A tryptophan on one of the target's helices lies in the middle of this binding site, with a hydrophobic patch beside it and charged side chains around the rim. The target is a type II toxin-antitoxin system RelE/ParE family toxin from Flavobacterium, and the binder is a helical minibinder of 64 residues.

Target sequence: MNVIWAPQAKQDFWNNIDYLEAEWSEKVAQNFIDKVNATIKLLKNDNVLFIKTNYKSVYKIVITKHISLYYRIENTNLELLRFWNTFQDTEKFKL

Starting binder sequence: DPEEELRALKREARRIARTRGSDPEAVRRFRRALERFLVSLLDLGGEGMQALYEAKREILRILQ

Modelled complex:
Amino acid sequence: MNVIWAPQAKQDFWNNIDYLEAEWSEKVAQNFIDKVNATIKLLKNDNVLFIKTNYKSVYKIVITKHISLYYRIENTNLELLRFWNTFQDTEKFKL
Amino acid sequence: DPEEELRALKREARRIARTRGSDPEAVRRFRRALERFLVSLLDLGGEGMQALYEAKREILRILQ
Repeated sequence: MNVIWAPQAKQDFWNNIDYLEAEWSEKVAQNFIDKVNATIKLLKNDNVLFIKTNYKSVYKIVITKHISLYYRIENTNLELLRFWNTFQDTEKFKL
Repeated sequence: DPEEELRALKREARRIARTRGSDPEAVRRFRRALERFLVSLLDLGGEGMQALYEAKREILRILQ
């Protein structure tokens, strides 16, 4: 299964790392990276819990307490759409 | 070439450090180039994420 990063997901990933380093620590940022890596491996192997969203074909999985991954699986592609931090303004959330 | 881009980013970071950020346009260009590099290479999977994070920290450490 191929992993595809949407442009917004790439930007979200680095923005969350910067947020975690600034507001918490490098250790918290490293833990986020470790959990993202583990979550992608989990999703590639079909052994996942699916949480449907209000968006068609989009699923959600918690990475850390405040950050969730929004993704879509289409044939052989795992599409990473957003890494949403719940401390962000919810009115800015778009897929 | 990603290795050449990384070397160029390190050279520019050293230049900015030597001038203590006295050229604001050079600093802005560098920040955009770093962001572009990190975003463009993120598709490398788990090993790529960790390596990119380590490269980011190394580059930013040059500026401190």

The tryptophan is W14, and the target's W5, F13 and V36 contribute to the patch. The binder meets this surface with its second and third helices. Each variant below makes one replacement in the running best binder and is compared with it. All structures are predicted, and the effect of each replacement is inferred from a computed assessment of the interface, not measured.

## Variant 1: M49R

M49R, in the binder's third helix, ranks far lower than the starting design. The methionine rests against W5, F13, V36 and N37 of the target, whereas the arginine variant cannot be placed reliably. A likely reason is the cost of burying a charge among mostly nonpolar side chains.

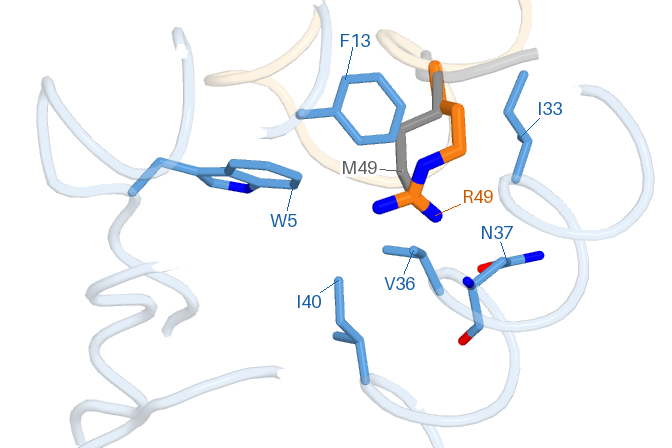
M49R laid onto the starting design's pose, with the old side chain in gray, the new one in orange and target residues W5, F13, V36 and N37 among those in blue. These views use one predicted model apiece and draw its polar contacts as dashes; the text follows the consensus of the predictions, so the two can differ.

## Variant 2: K56R

Further along the third helix, K56R is predicted to be neutral. Both side chains lie against target W14 and form salt bridges with D18 and E21, so either long, positive residue appears to serve. Binder Y53 adds a contact with target Q30 without evident benefit, and the lysine stays.

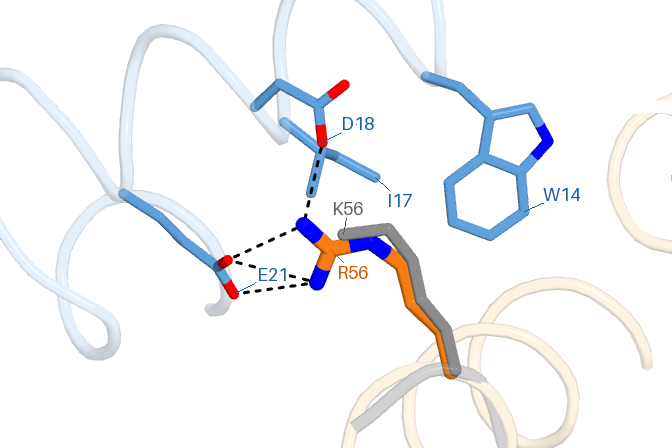
K56R beside target residues W14, I17, D18 and E21.

## Variant 3: L52G

With L52G, also in the third helix, computed binding goes up sharply. Leucine presses against target W14, while glycine hardly reaches it. Elsewhere, binder Y53 gains a hydrogen bond to the backbone of target E26 and a contact with A29, and binder R57 settles against E26.

Glycine usually destabilizes a helix, but removing bulk here may let the helix sit closer to the target. This variant becomes the running best.

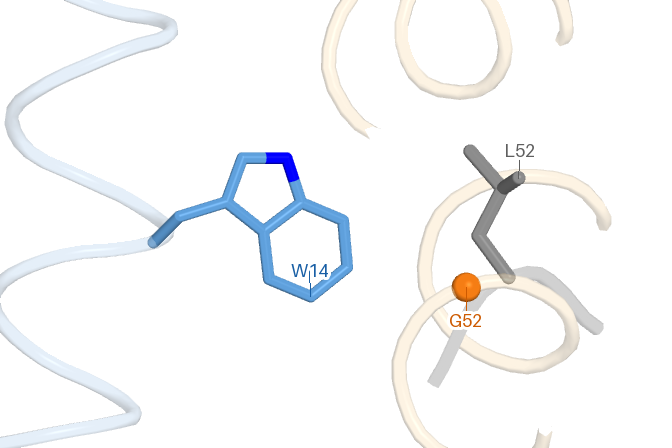
L52G opposite target residue W14.

## Variant 4: L42Y

The predicted effect of L42Y, in the second helix, is strongly negative. Leucine nestles among target W5, K10, F13 and W14, and its backbone makes a hydrogen bond to W5. Tyrosine yields no dependable arrangement of the complex, perhaps because its rigid ring is too large for that space.

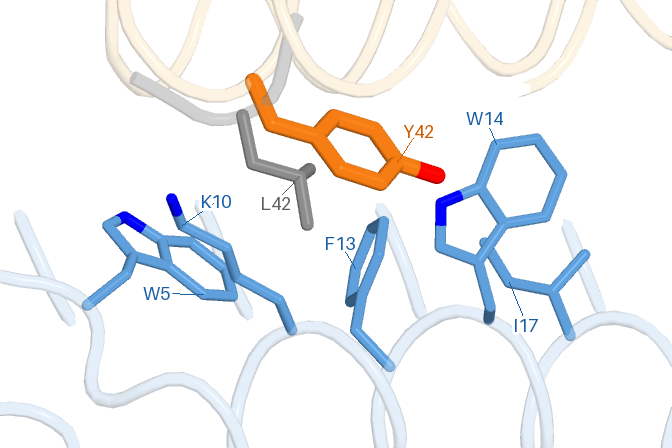
L42Y among target residues W5, K10, F13, W14 and I17.

## Variant 5: M49H

M49H is expected to reduce affinity greatly. Methionine fits against target W5, F13, V36 and N37, but with histidine the binder's placement becomes uncertain. A short, polar ring probably cannot follow this surface as a flexible, nonpolar chain can.

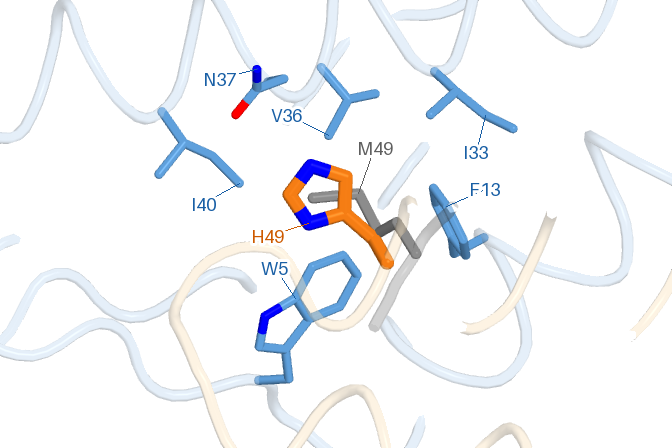
M49H with target residues W5, F13, I33, V36, N37 and I40.

## Variant 6: G46A

G46A, early in the third helix, is predicted to be beneficial. Glycine and alanine both merely graze target N37, so local contacts do not explain the gain, although binder K56 now reaches target I17. Alanine's greater preference for helices may steady this segment. The running best now carries G46A/L52G.

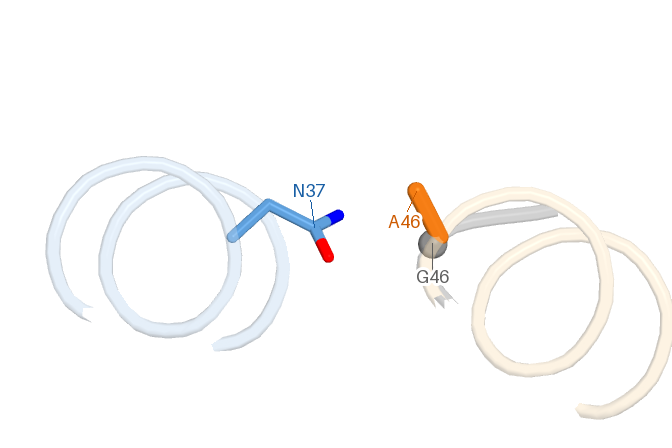
G46A near target residue N37.

## Variant 7: M49H with A46

Repeated on the new running best, M49H ranks far lower. Histidine keeps methionine's contacts with target W5 and F13 and forms a hydrogen bond to N37, but loses V36. Binder A46 moves against N37, while binder D43 loses its salt bridge to target K10 and binder K56 leaves I17. The new hydrogen bond apparently cannot make up for these losses.

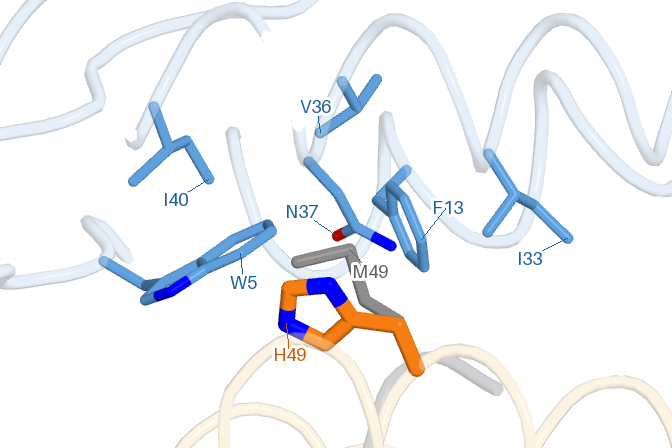
M49H in the A46 background, with target residues W5, F13, V36 and N37.

## Variant 8: V39I

Computed binding is essentially unchanged by V39I in the second helix. Valine and isoleucine both lean on target K10, and the extra carbon finds no new partner. The replacement is not carried forward.

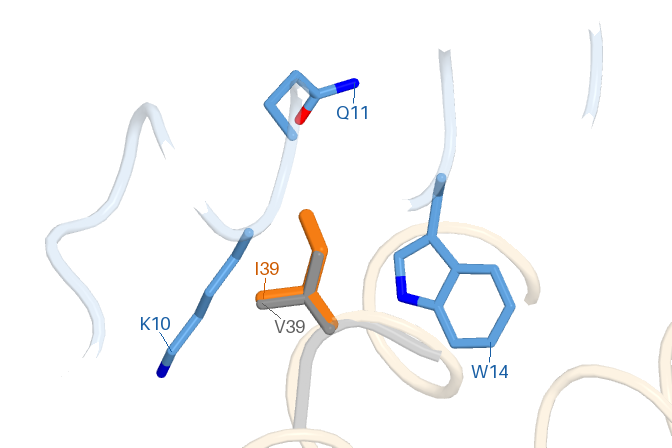
V39I beside target residues K10, Q11 and W14.

## Variant 9: M49L

M49L ranks about level with the running best. Leucine retains target W5, F13 and V36 and gives up N37, which binder A46 now contacts. Set beside arginine and histidine, this suggests that position 49 needs hydrophobic character more than methionine's exact shape. Methionine remains in place.

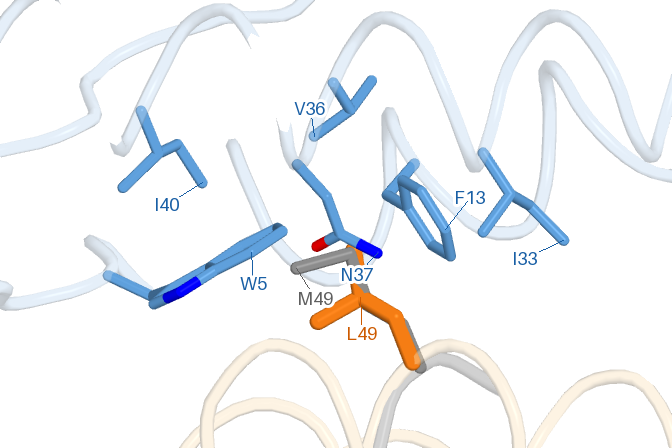
M49L with target residues W5, F13, V36 and N37.

## Variant 10: D43L

D43L, in the second helix, is predicted to be highly deleterious. Aspartate forms a salt bridge with target K10, whereas leucine finds no consistent partner. Binder K56 also loses target I17, though binder Y53 gains a contact with E26. Loss of the charge pair is the simplest explanation.

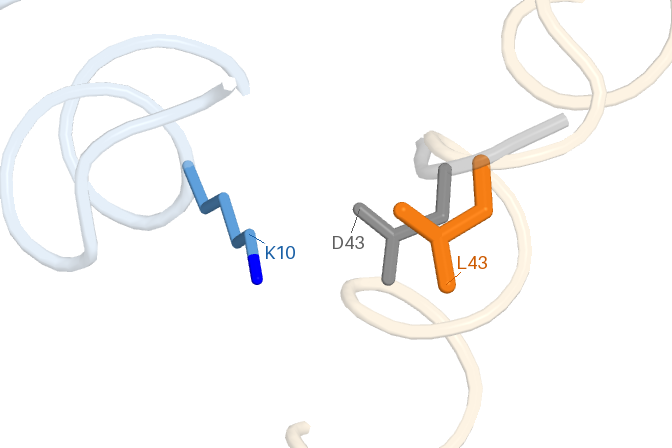
D43L next to target residue K10.

## Variant 11: L42W

Computed binding goes down steeply with L42W. Leucine is surrounded by target W5, K10, F13 and W14, and the tryptophan variant has no trustworthy placement on the target. As with tyrosine, a large aromatic side chain seems to overfill the space, so hydrophobicity alone is probably not enough.

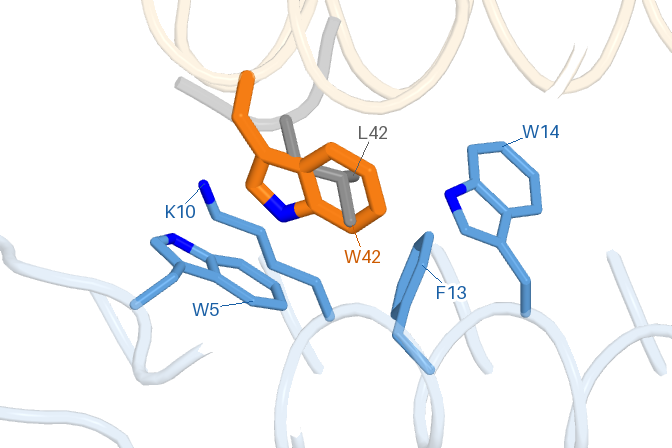
L42W among target residues W5, K10, F13 and W14.

## Variant 12: Y53A

Y53A, in the third helix, is expected to reduce affinity. Tyrosine spreads across target I17, E21, A29 and I33, with hydrogen bonds to E21 and the backbone of E26. Alanine only brushes W14 and I33, and binder K56 loses I17. A new hydrogen bond from binder R57 to target Q30 apparently does not compensate for the ring and its hydroxyl, and tyrosine is kept.

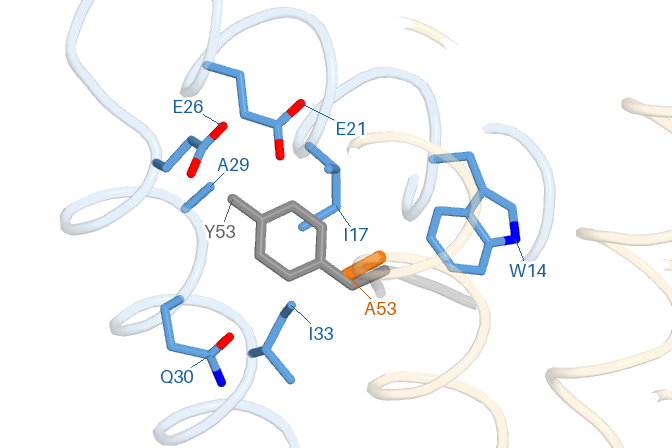
Y53A with target residues W14, I17, E21, E26, A29, Q30 and I33.

## Variant 13: V39N

The predicted effect of V39N is positive. Asparagine preserves valine's contact with target K10, adds a hydrogen bond from its own backbone to K10, and forms another with W14. The backbone of binder L38 gives up its bond to W14, while binder M49 gains target I33.

The tryptophan ring has an NH donor, and the asparagine may offer it a better placed acceptor. V39N joins G46A/L52G in the running best.

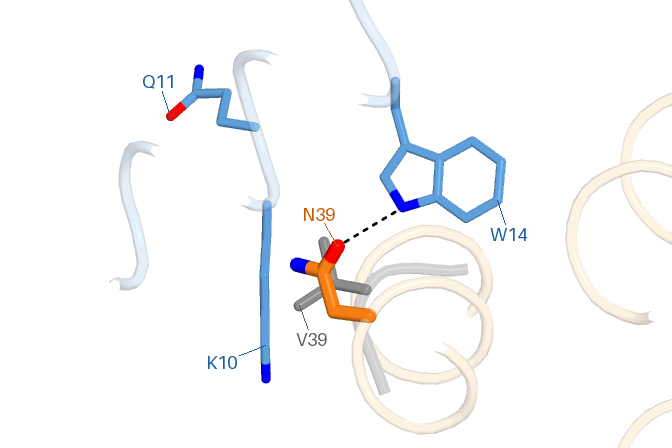
V39N beside target residues K10, Q11 and W14.

## Variant 14: N39D

At the same position, N39D is predicted to be neutral. Aspartate loses the backbone hydrogen bond to target K10 but still lies against that residue and bonds to W14. This supports the idea that the useful feature is an oxygen acceptor, which valine and isoleucine side chains lack. Asparagine is retained.

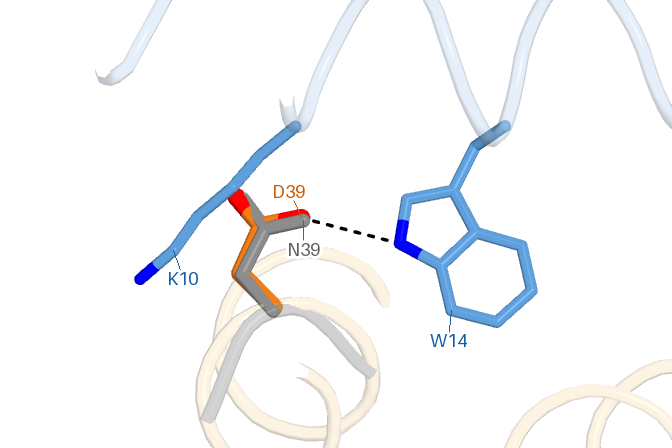
N39D with target residues K10 and W14.

## Variant 15: L42Y with N39

In this background, L42Y ranks far below the running best. Leucine has its backbone hydrogen bond to target W5 and its seat among W5, K10, F13 and W14, while tyrosine again leaves the complex poorly defined. The intervening replacements do not seem to have made room for a ring.

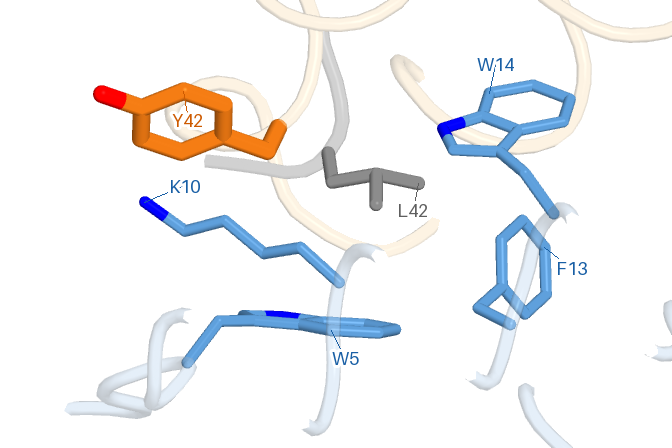
L42Y in the N39 background, with target residues W5, K10, F13 and W14.

## Variant 16: K56Y

K56Y is expected to leave affinity about the same. Lysine here touches target W14 and I17 and pairs with the charge of D18. Tyrosine instead lies along I17, E21 and L95 and makes a hydrogen bond to D18, while binder N39 loses its backbone bond to K10. The gains and losses plausibly cancel, and lysine stays.

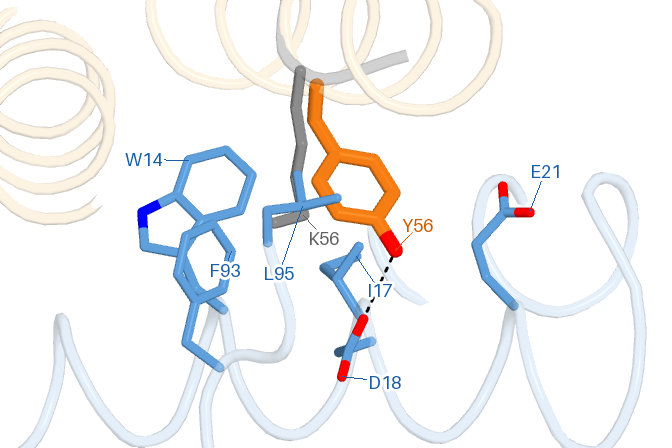
K56Y with target residues W14, I17, D18, E21, F93 and L95.

## Variant 17: G52V

G52V has a strongly negative predicted effect. Valine makes the direct contact with target W14 that glycine nearly lacks, but binder N39 loses its backbone bond to target K10 and binder M49 loses I33. Like leucine, valine may act as a wedge that holds the rest of the interface away.

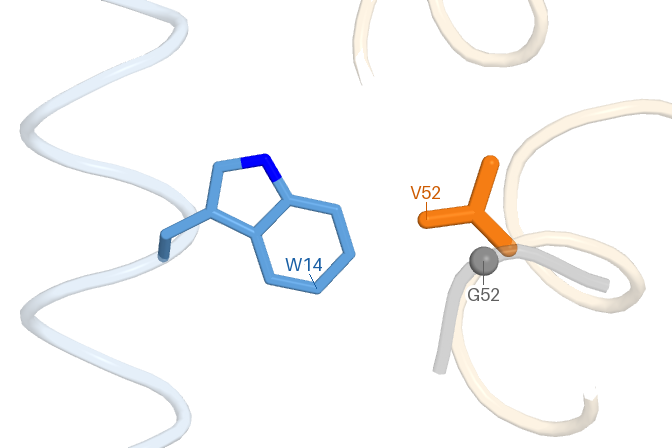
G52V opposite target residue W14.

## The overall best

The best design of the series carries V39N/G46A/L52G. It ranks far higher than the starting design, and its interface is predicted with confidence.

Final binder sequence: DPEEELRALKREARRIARTRGSDPEAVRRFRRALERFLNSLLDLGAEGMQAGYEAKREILRILQ

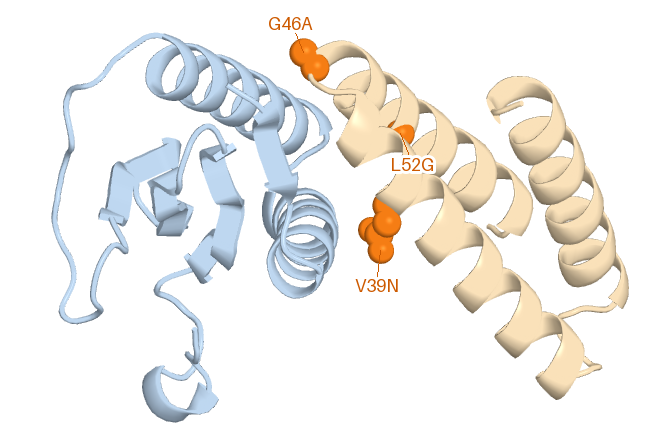
The final complex, with the target in pale blue, the binder in pale orange and the side chains that differ from the start as orange spheres.

The predictions favor a hydrophobic core built on binder positions 42 and 49, both facing target W5 and F13. Position 42 suits leucine, and position 49 accepts methionine or leucine. Tyrosine at 53 extends the interface toward target I17, E21 and I33.

Around target W14, they favor glycine at binder position 52 and a hydrogen bond acceptor, asparagine or aspartate, at 39. At the rim they favor aspartate at 43, opposite target K10, and alanine over glycine at 46. Position 56 is more tolerant, with lysine, arginine and tyrosine all reaching target D18.

The replacements to avoid, by these predictions, are large aromatics at 42, arginine or histidine at 49, and those that remove the charge at 43 or the ring at 53. Leucine and valine at 52 are also disfavored, even though both make more contact with W14 than glycine does.